The target, an F5/8 type C domain-containing protein from Adineta steineri: MQSILIIFTTLCFFFKYSSSQELDCHDVCDYLVTYNITKTLSKSAAVTASGFCDPNIWYCSQHGSVADQASSLADPDKSGNGWNSIGYAPQYVQLDLTEKYRVSCVRLKVHMSSHGPTHHTLWAGDNLNRLRVVKELINETAPNRPWLNVTFNPPLDEVRFLRLTTTVSPSWVAWWKFLVYGN

The starting design, a 69-residue minibinder: MEENLTPEQKEIKKKLREAIDEVIKEYPNVDVAYAMMERAKELMKEANPDYTVEELKEMFREIAKEVLQ

In silico complex, binder last:
Amino acid sequence: MQSILIIFTTLCFFFKYSSSQELDCHDVCDYLVTYNITKTLSKSAAVTASGFCDPNIWYCSQHGSVADQASSLADPDKSGNGWNSIGYAPQYVQLDLTEKYRVSCVRLKVHMSSHGPTHHTLWAGDNLNRLRVVKELINETAPNRPWLNVTFNPPLDEVRFLRLTTTVSPSWVAWWKFLVYGN
Amino acid sequence: MEENLTPEQKEIKKKLREAIDEVIKEYPNVDVAYAMMERAKELMKEANPDYTVEELKEMFREIAKEVLQ
């Protein structure tokens, strides 16, 4: 653990330069959600993916139907076990917000449990043919199934589609939550 | 826990949390939230424990008004 004599950096996210847990700042995303300042844009999103676990298969039974996986993934008020791709990388899951929004942050809840290297990429844009990388998540997903906040400063303008791709994973690709907040 | 913070940093962090929580309720706006968080990072770096919660609230209210004008 790095010494805490290091003066605060100008950015306070869940991470982190490689050298310390120096700042225990509040993430702006937490305030936006807690005080209902933004809308939960993912709540009504259409969800598509590289694949969905079939709940009639014994190792998929916890995930429910395609509709259940979609709603529990994208809606913070829906219980359930999110989305499971039923496969190793490469996999993706995608949200169509149906309209363009200004996206302030994304909250991801990891469902993958295996130790090992991971590489996830978040893409965003107004058109499926013109998605841009907006965040890389490297080695951030195992084994404690953390919440991951991706905060945009400034917020992303003109976002209709978000795609979360995984190119490296020690386990089947699965996400408990993929929540999008904005206006 | 905040095991790596100095006593001064712990003190100011608690006061900042209280001040931000109150002011964001008064000005529930995305740009205000971002501006207050940027200022809070600077105040954590300064780590001056003598700021009172009321002084911090006043600073954040000024920021909110500037952002919203």
């Amino acid at each position: 653990m790095q010494s805490i004599l290091i003066i605060f950096t100008t950015l306070c996210f869940f991470f982190k330069y490689s050298s310390s847990q120096e700042l225990d700042c509040h993430d702006v995303c937490d305030y936006l959600v807690t005080y209902n300042i933004t809308k939960t844009l993912s709540k009504s999103a259409a969800v598509t993916a590289s694949g969905f676990c079939d709940p009639n298969i014994w190792y998929c039974s916890q995930h429910g139907s395609v509709a259940d996986q979609a709603s529990s993934l994208a809606d913070p008020d829906k219980s359930g076990n999110g989305w499971n791709s039923i496969g190793y990388a490469p996999q993706y899951v995608q949200l169509d917000l149906t309209e363009k929004y200004r996206v302030s942050c994304v909250r991801l809840k990891v469902h993958m449990s295996s130790h090992g290297p991971t590489h996830h990429t978040l893409w965003a844009g107004d058109n499926l043919n013109r998605l841009r990388v907006v965040k890389e998540l490297i080695n951030e997903t195992a084994p404690n199934r953390p919440w991951l906040n991706v905060t945009f400063n400034p917020p992303l303008d003109e976002v209709r589609f978000l795609r979360l791709t995984t190119t490296v994973s020690p386990s089947w690709v699965a996400w408990w939550k993929f929540l999008v907040y904005g206006n | 826990m905040e095991e790596n913070l100095t006593p001064e940093q712990k003190e100011i962090k608690k006061k900042l949390r209280e001040a931000i929580d109150e002011v964001i309720k008064e000005y529930p706006n995305v740009d205000v939230a971002y501006a207050m968080m940027e200022r809070a990072k600077e105040l954590m770096k300064e780590a001056n424990p003598d700021y009172t919660v009321e002084e911090l609230k006043e600073m954040f209210r000024e920021i909110a008004k500037e952002v919203l004008q």

The starting design used two helices to cover a largely hydrophobic and aromatic site. From helix 1, binder R17 lay against target H26, I20 against target Y31, and I24 against target Y35 and I37. Target Y35 also touched binder K25 and hydrogen-bonded to binder D21. From helix 2, D31 formed a salt bridge with target R102, M37 covered target H26, V28 and Y31, and Y34 reached the region around target F152. All structures and outcomes here were computed, and none was measured at the bench. Each mutant was built on and compared with the baseline, meaning the best design up to that point.

Y34V scored below the starting design. The tyrosine had contacted target V28, T151, F152, N153 and P155 and hydrogen-bonded to the backbone of target S104 and F152. The mutant could not be placed reliably, perhaps because valine is short and sits poorly in helices.

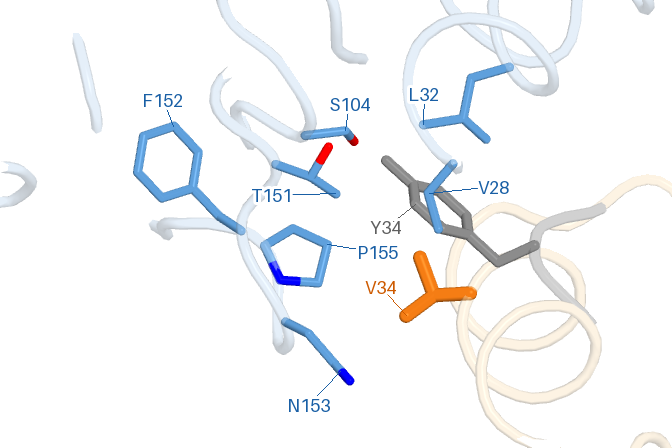
Y34V near target V28, S104, F152 and P155, with the old side chain gray, the new one orange and target residues blue. Each close-up shows one of several predicted models, with close polar atoms joined by dashes; some don't hold up in repeat predictions, and the text doesn't count them.

N4D+V30A was disfavored by the calculation. Binder N4, in a loop, had no lasting target contact, while V30 on helix 2 grazed target L32, I37, T38, S104, P155 and N183. Alanine may have left that spot underfilled, but the binding mode was uncertain and either mutation could have been responsible.

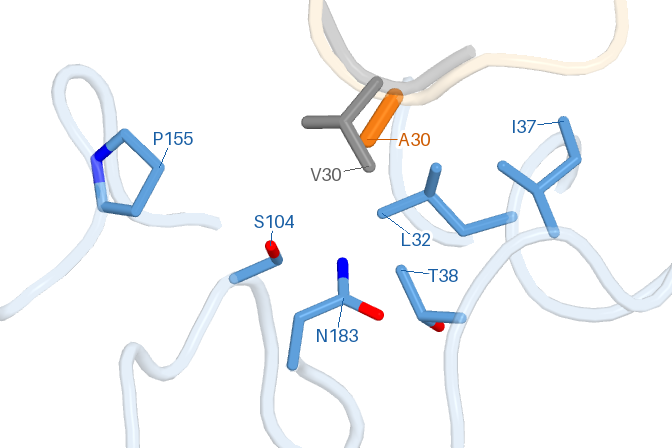
V30A among target L32, I37, T38 and P155.

Q9F+K13Y scored far below the baseline. Neither helix 1 residue had engaged the target consistently, and the aromatic replacements gave no dependable complex. The contacts did not explain the drop.

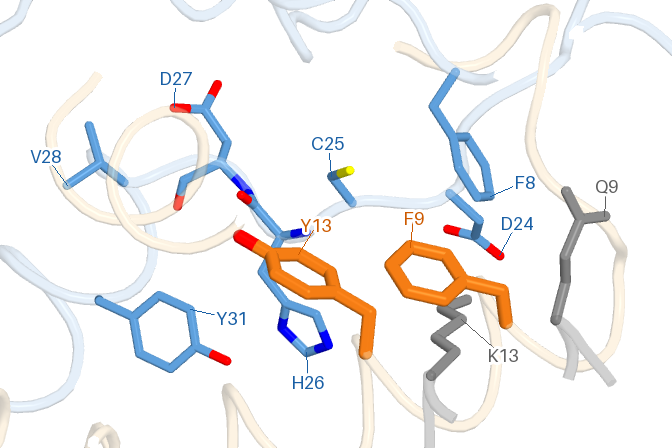
Q9F+K13Y overlaid on the baseline pose, near target D24, C25 and H26.

I20F was predicted to diminish binding. The isoleucine had rested on target Y31, and the mutant found no clear placement. A rigid phenyl ring may have been hard to accommodate against that tyrosine.

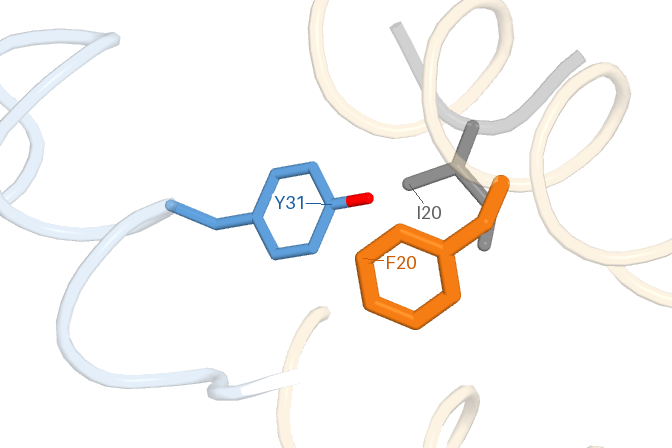
I20F beside target Y31.

The calculation strongly disfavored N4W+D21R. Binder D21 had hydrogen-bonded to target Y35, whereas N4 had no regular partner. Arginine's side chain cannot accept a bond from a tyrosine hydroxyl as aspartate's can, a plausible cost, though the pose was unresolved and the tryptophan may have contributed.

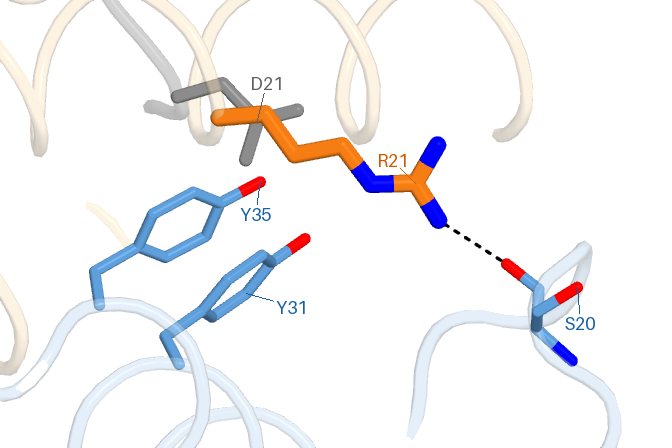
D21R with target S20, Y31 and Y35.

K13A+D21L also scored far below the baseline, with no trustworthy pose. Leucine removed the carboxylate that had bonded to target Y35, and alanine shortened a lysine with no stable contact. This again suggested a role for binder D21, without isolating it.

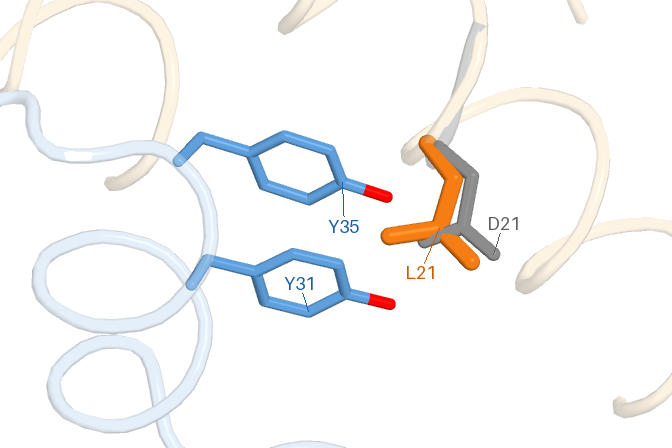
D21L overlaid on the baseline pose, beside target Y31 and Y35.

R17K+Y34L was predicted to boost binding and became the baseline. The binder shifted, and K17 brushed target Y31 where the arginine had leaned on target H26. L34 gave up the tyrosine's hydrogen bonds but still met target V28, N153 and P155. Leucine reaches farther than valine and suits a helix better, which may have mattered, although this pair alone could not assign the credit.

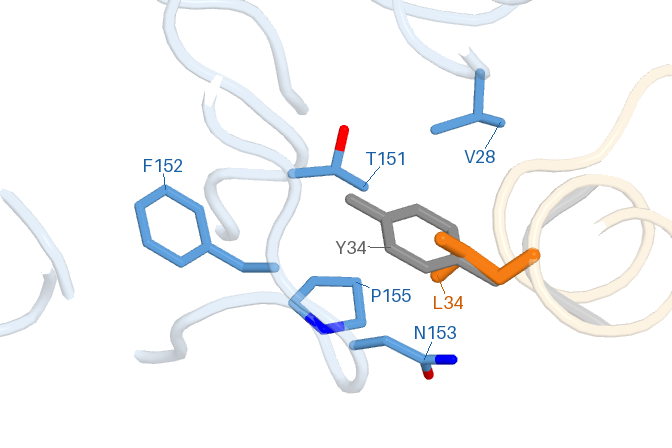
Y34L near target V28, N153 and P155, with the old binder overlaid on the new pose.

N4D+M37I scored level with the new baseline and was not kept. Binder residue 4 still had no settled contact. In a shifted pose, I37 retained the methionine's packing against target H26 and V28 and added target Y31, so one aliphatic side chain apparently stood in for another.

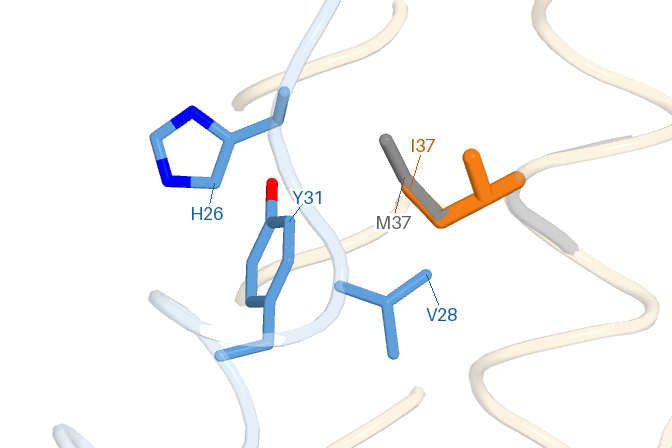
M37I against target H26, V28 and Y31, with the old binder superimposed on the new pose.

L34A+M37F was predicted to diminish binding sharply, and no convincing complex emerged. Both original helix 2 residues had touched target V28. Alanine probably fell short of target N153 and P155, while phenylalanine may have crowded target H26 and V28, but their effects could not be separated.

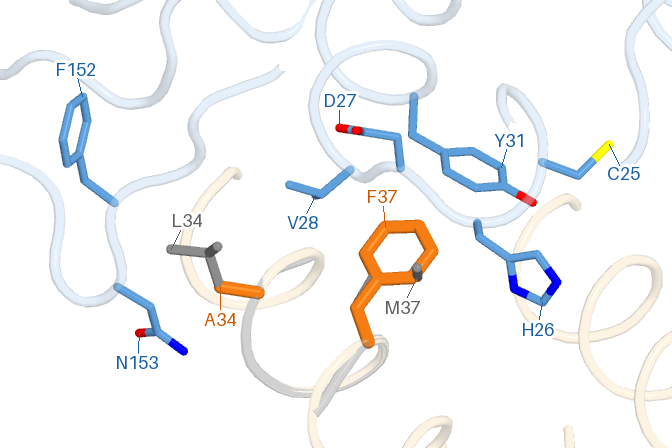
L34A+M37F overlaid on the baseline pose, near target H26, V28 and N153.

K13H+K17L scored below the baseline. The lysines had only skimmed target H26 and Y31, respectively. After the pose moved, H13 contacted target T10 and F13 and bonded to the T10 backbone, while L17 met target L11. Binder M37 traded target H26 for L11, I24 gained target Y31, and E38 bonded to target N153, but D21 lost a baseline hydrogen bond to target Y31. The new contacts, many near the target's N-terminus, seemingly did not repay those lost.

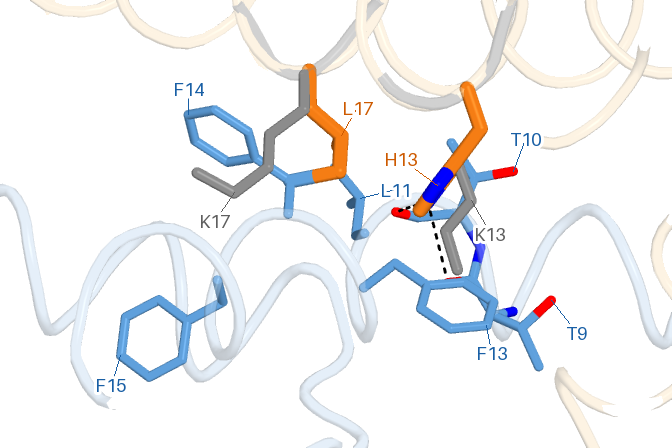
K13H+K17L near target T10, L11 and F13, with the old binder overlaid on the new pose.

L34Y was heavily disfavored. The pose shifted, and the restored tyrosine regained its bonds to the backbone of target S104 and F152. Because binder K17 stayed in place, this isolated position 34: in that background, leucine was preferred even without those bonds. Seating the larger ring may have compromised the fit elsewhere.

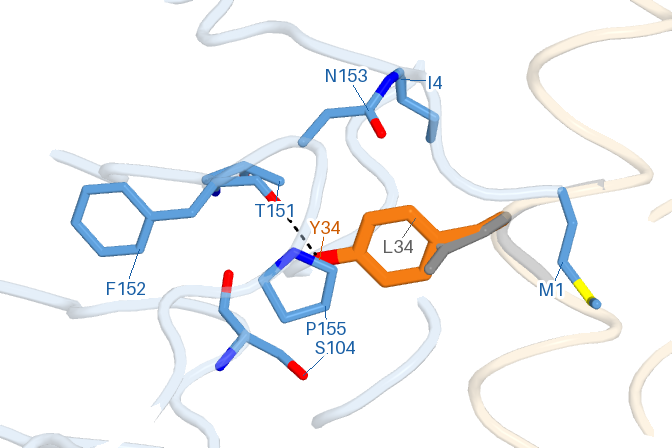
L34Y with target S104, F152, N153 and P155, the old binder superimposed on the new pose.

V30P+L34M scored far below the baseline and lacked a reliable pose. Proline has no backbone NH and may have distorted helix 2 near target I37. Methionine may also have matched target V28, N153 and P155 less well than leucine had.

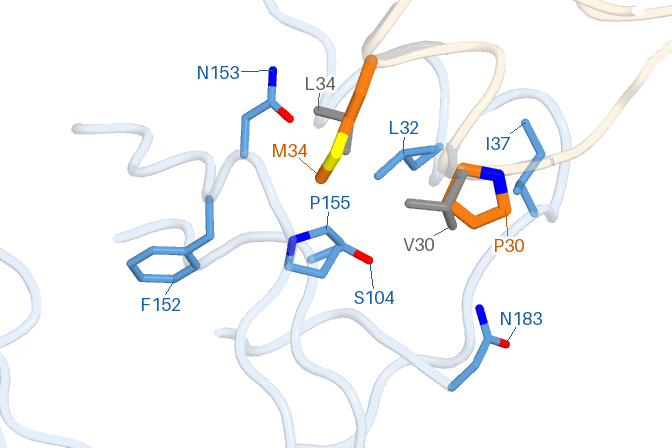
V30P+L34M overlaid on the baseline pose, near target I37, N153 and P155.

For L34Q+E38S, the prediction was diminished binding. In an altered pose, Q34 kept target V28 and N153 and bonded to the target F152 backbone, but lost target P155. Binder residue 38 only grazed target N153 before and after. As with tyrosine, a hydrogen bond seemed a poor trade for leucine's nonpolar fit, though E38S could have contributed.

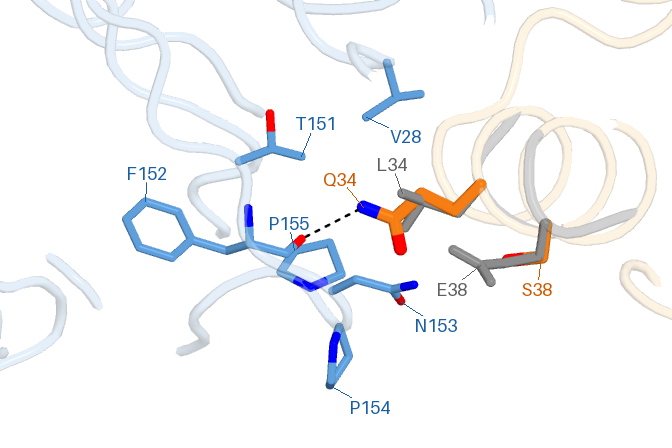
L34Q+E38S near target V28, F152 and N153, with the old binder overlaid on the new pose.

M37I alone left the prediction essentially unchanged, so methionine stayed. Isoleucine again added target Y31 to H26 and V28, while the binder moved and its D21 lost the bond to target Y31. The similar result with and without N4D suggested that N4D mattered little here.

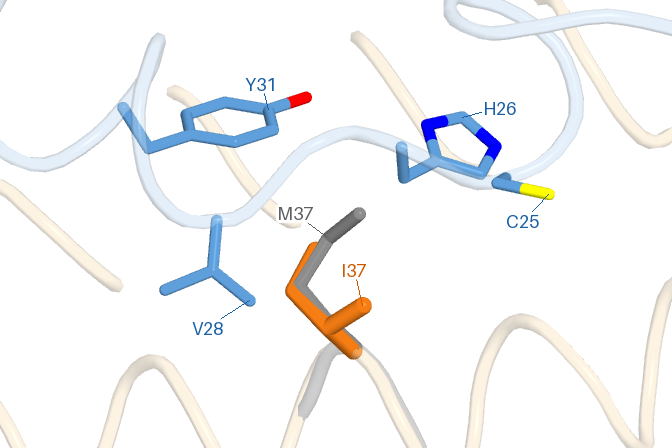
M37I beside target C25, H26, V28 and Y31, with the old binder overlaid on the new pose.

V30I was strongly disfavored by the calculation. Valine had only lightly touched its neighbors, including target L32, I37 and P155, yet an extra methylene left the binder without a well-defined placement. Those light contacts may have marked a space with little room to spare.

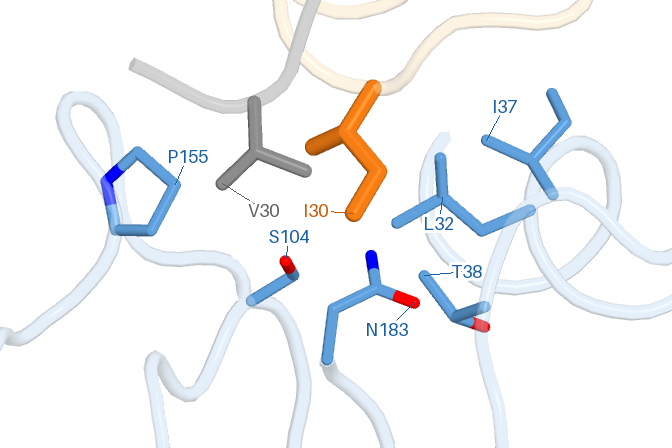
V30I among target L32, I37, S104 and P155.

I24F+K25I scored far below the baseline. On helix 1, I24 had lain against target Y35 and I37, with K25 also along target Y35. The mutant's pose was uncertain, but a bulky ring or the loss of lysine's flexible chain could have spoiled the fit around that tyrosine.

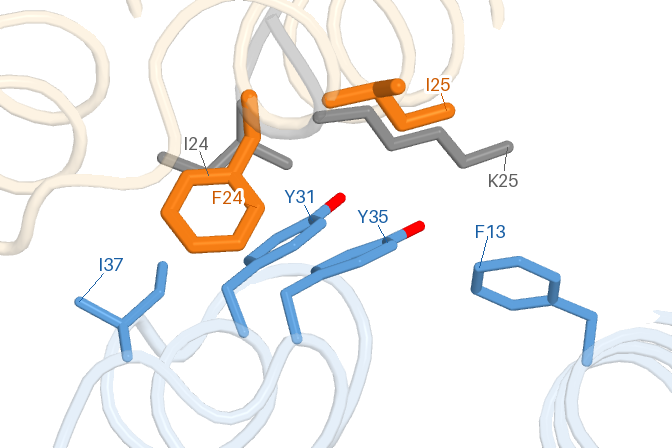
I24F+K25I overlaid on the baseline pose, near target Y31, Y35 and I37.

I20M was predicted to boost binding greatly and was kept. Isoleucine had packed against target Y31, whereas M20 reached target H26 and hydrogen-bonded to Y31 through its own backbone. The binder repositioned, bringing its loop residues N4 and L5 onto target E22, with a hydrogen bond from N4. Binder D21 lost its bond to target Y31, and L34 left target V28. An unbranched, flexible side chain may have allowed a fit that isoleucine and phenylalanine did not.

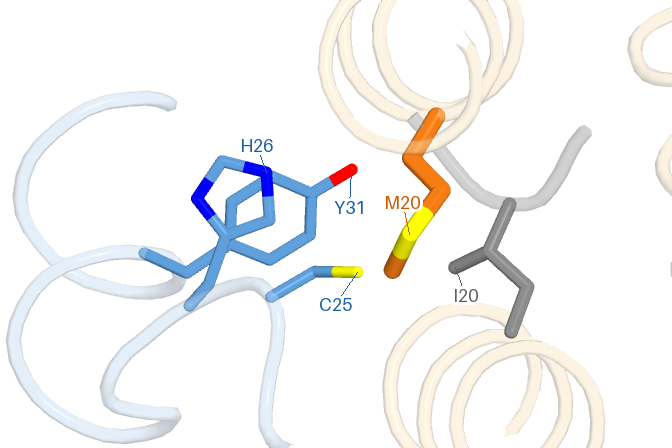
I20M with target C25, H26 and Y31.

The best design overall, R17K+I20M+Y34L, scored far above the start and had a confidently predicted interface: MEENLTPEQKEIKKKLKEAMDEVIKEYPNVDVALAMMERAKELMKEANPDYTVEELKEMFREIAKEVLQ

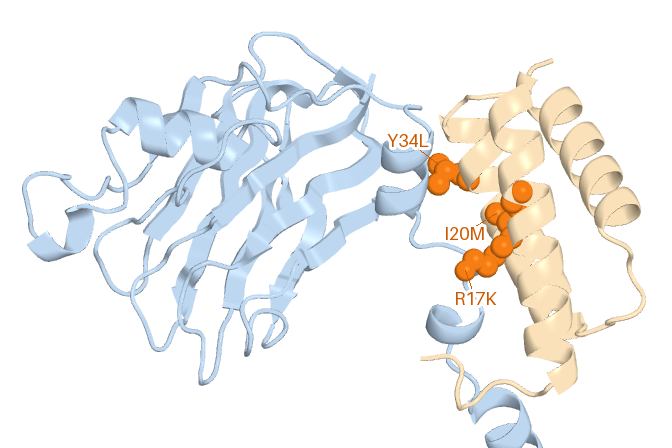
The final complex, with the target pale blue, the binder pale orange and the side chains changed from the start as orange spheres.

Taken together, the predictions favored aliphatic side chains around the target's H26, Y31 and Y35. On binder helix 1, that meant flexible methionine at 20, with I24 and K25 retained against target Y35 and D21 hydrogen-bonding to target H26 and Y35. On helix 2, it meant compact valine at 30 against target I37, leucine at 34 against target N153 and P155, and methionine at 37, where isoleucine did about as well in an earlier background.

The final model also kept the salt bridge from binder D31 to target R102, which no mutant tested. It engaged the target's E22 to C25 stretch through binder N4, L5, K13, L16, K17, M44 and K45, with K13 bonding to the backbone there. The clearest things to avoid, by the calculation, were phenylalanine at binder position 20, isoleucine at 30, and valine or tyrosine at 34. Replacing binder K13, D21, I24 or K25 was also disfavored, though that evidence came only from paired mutations.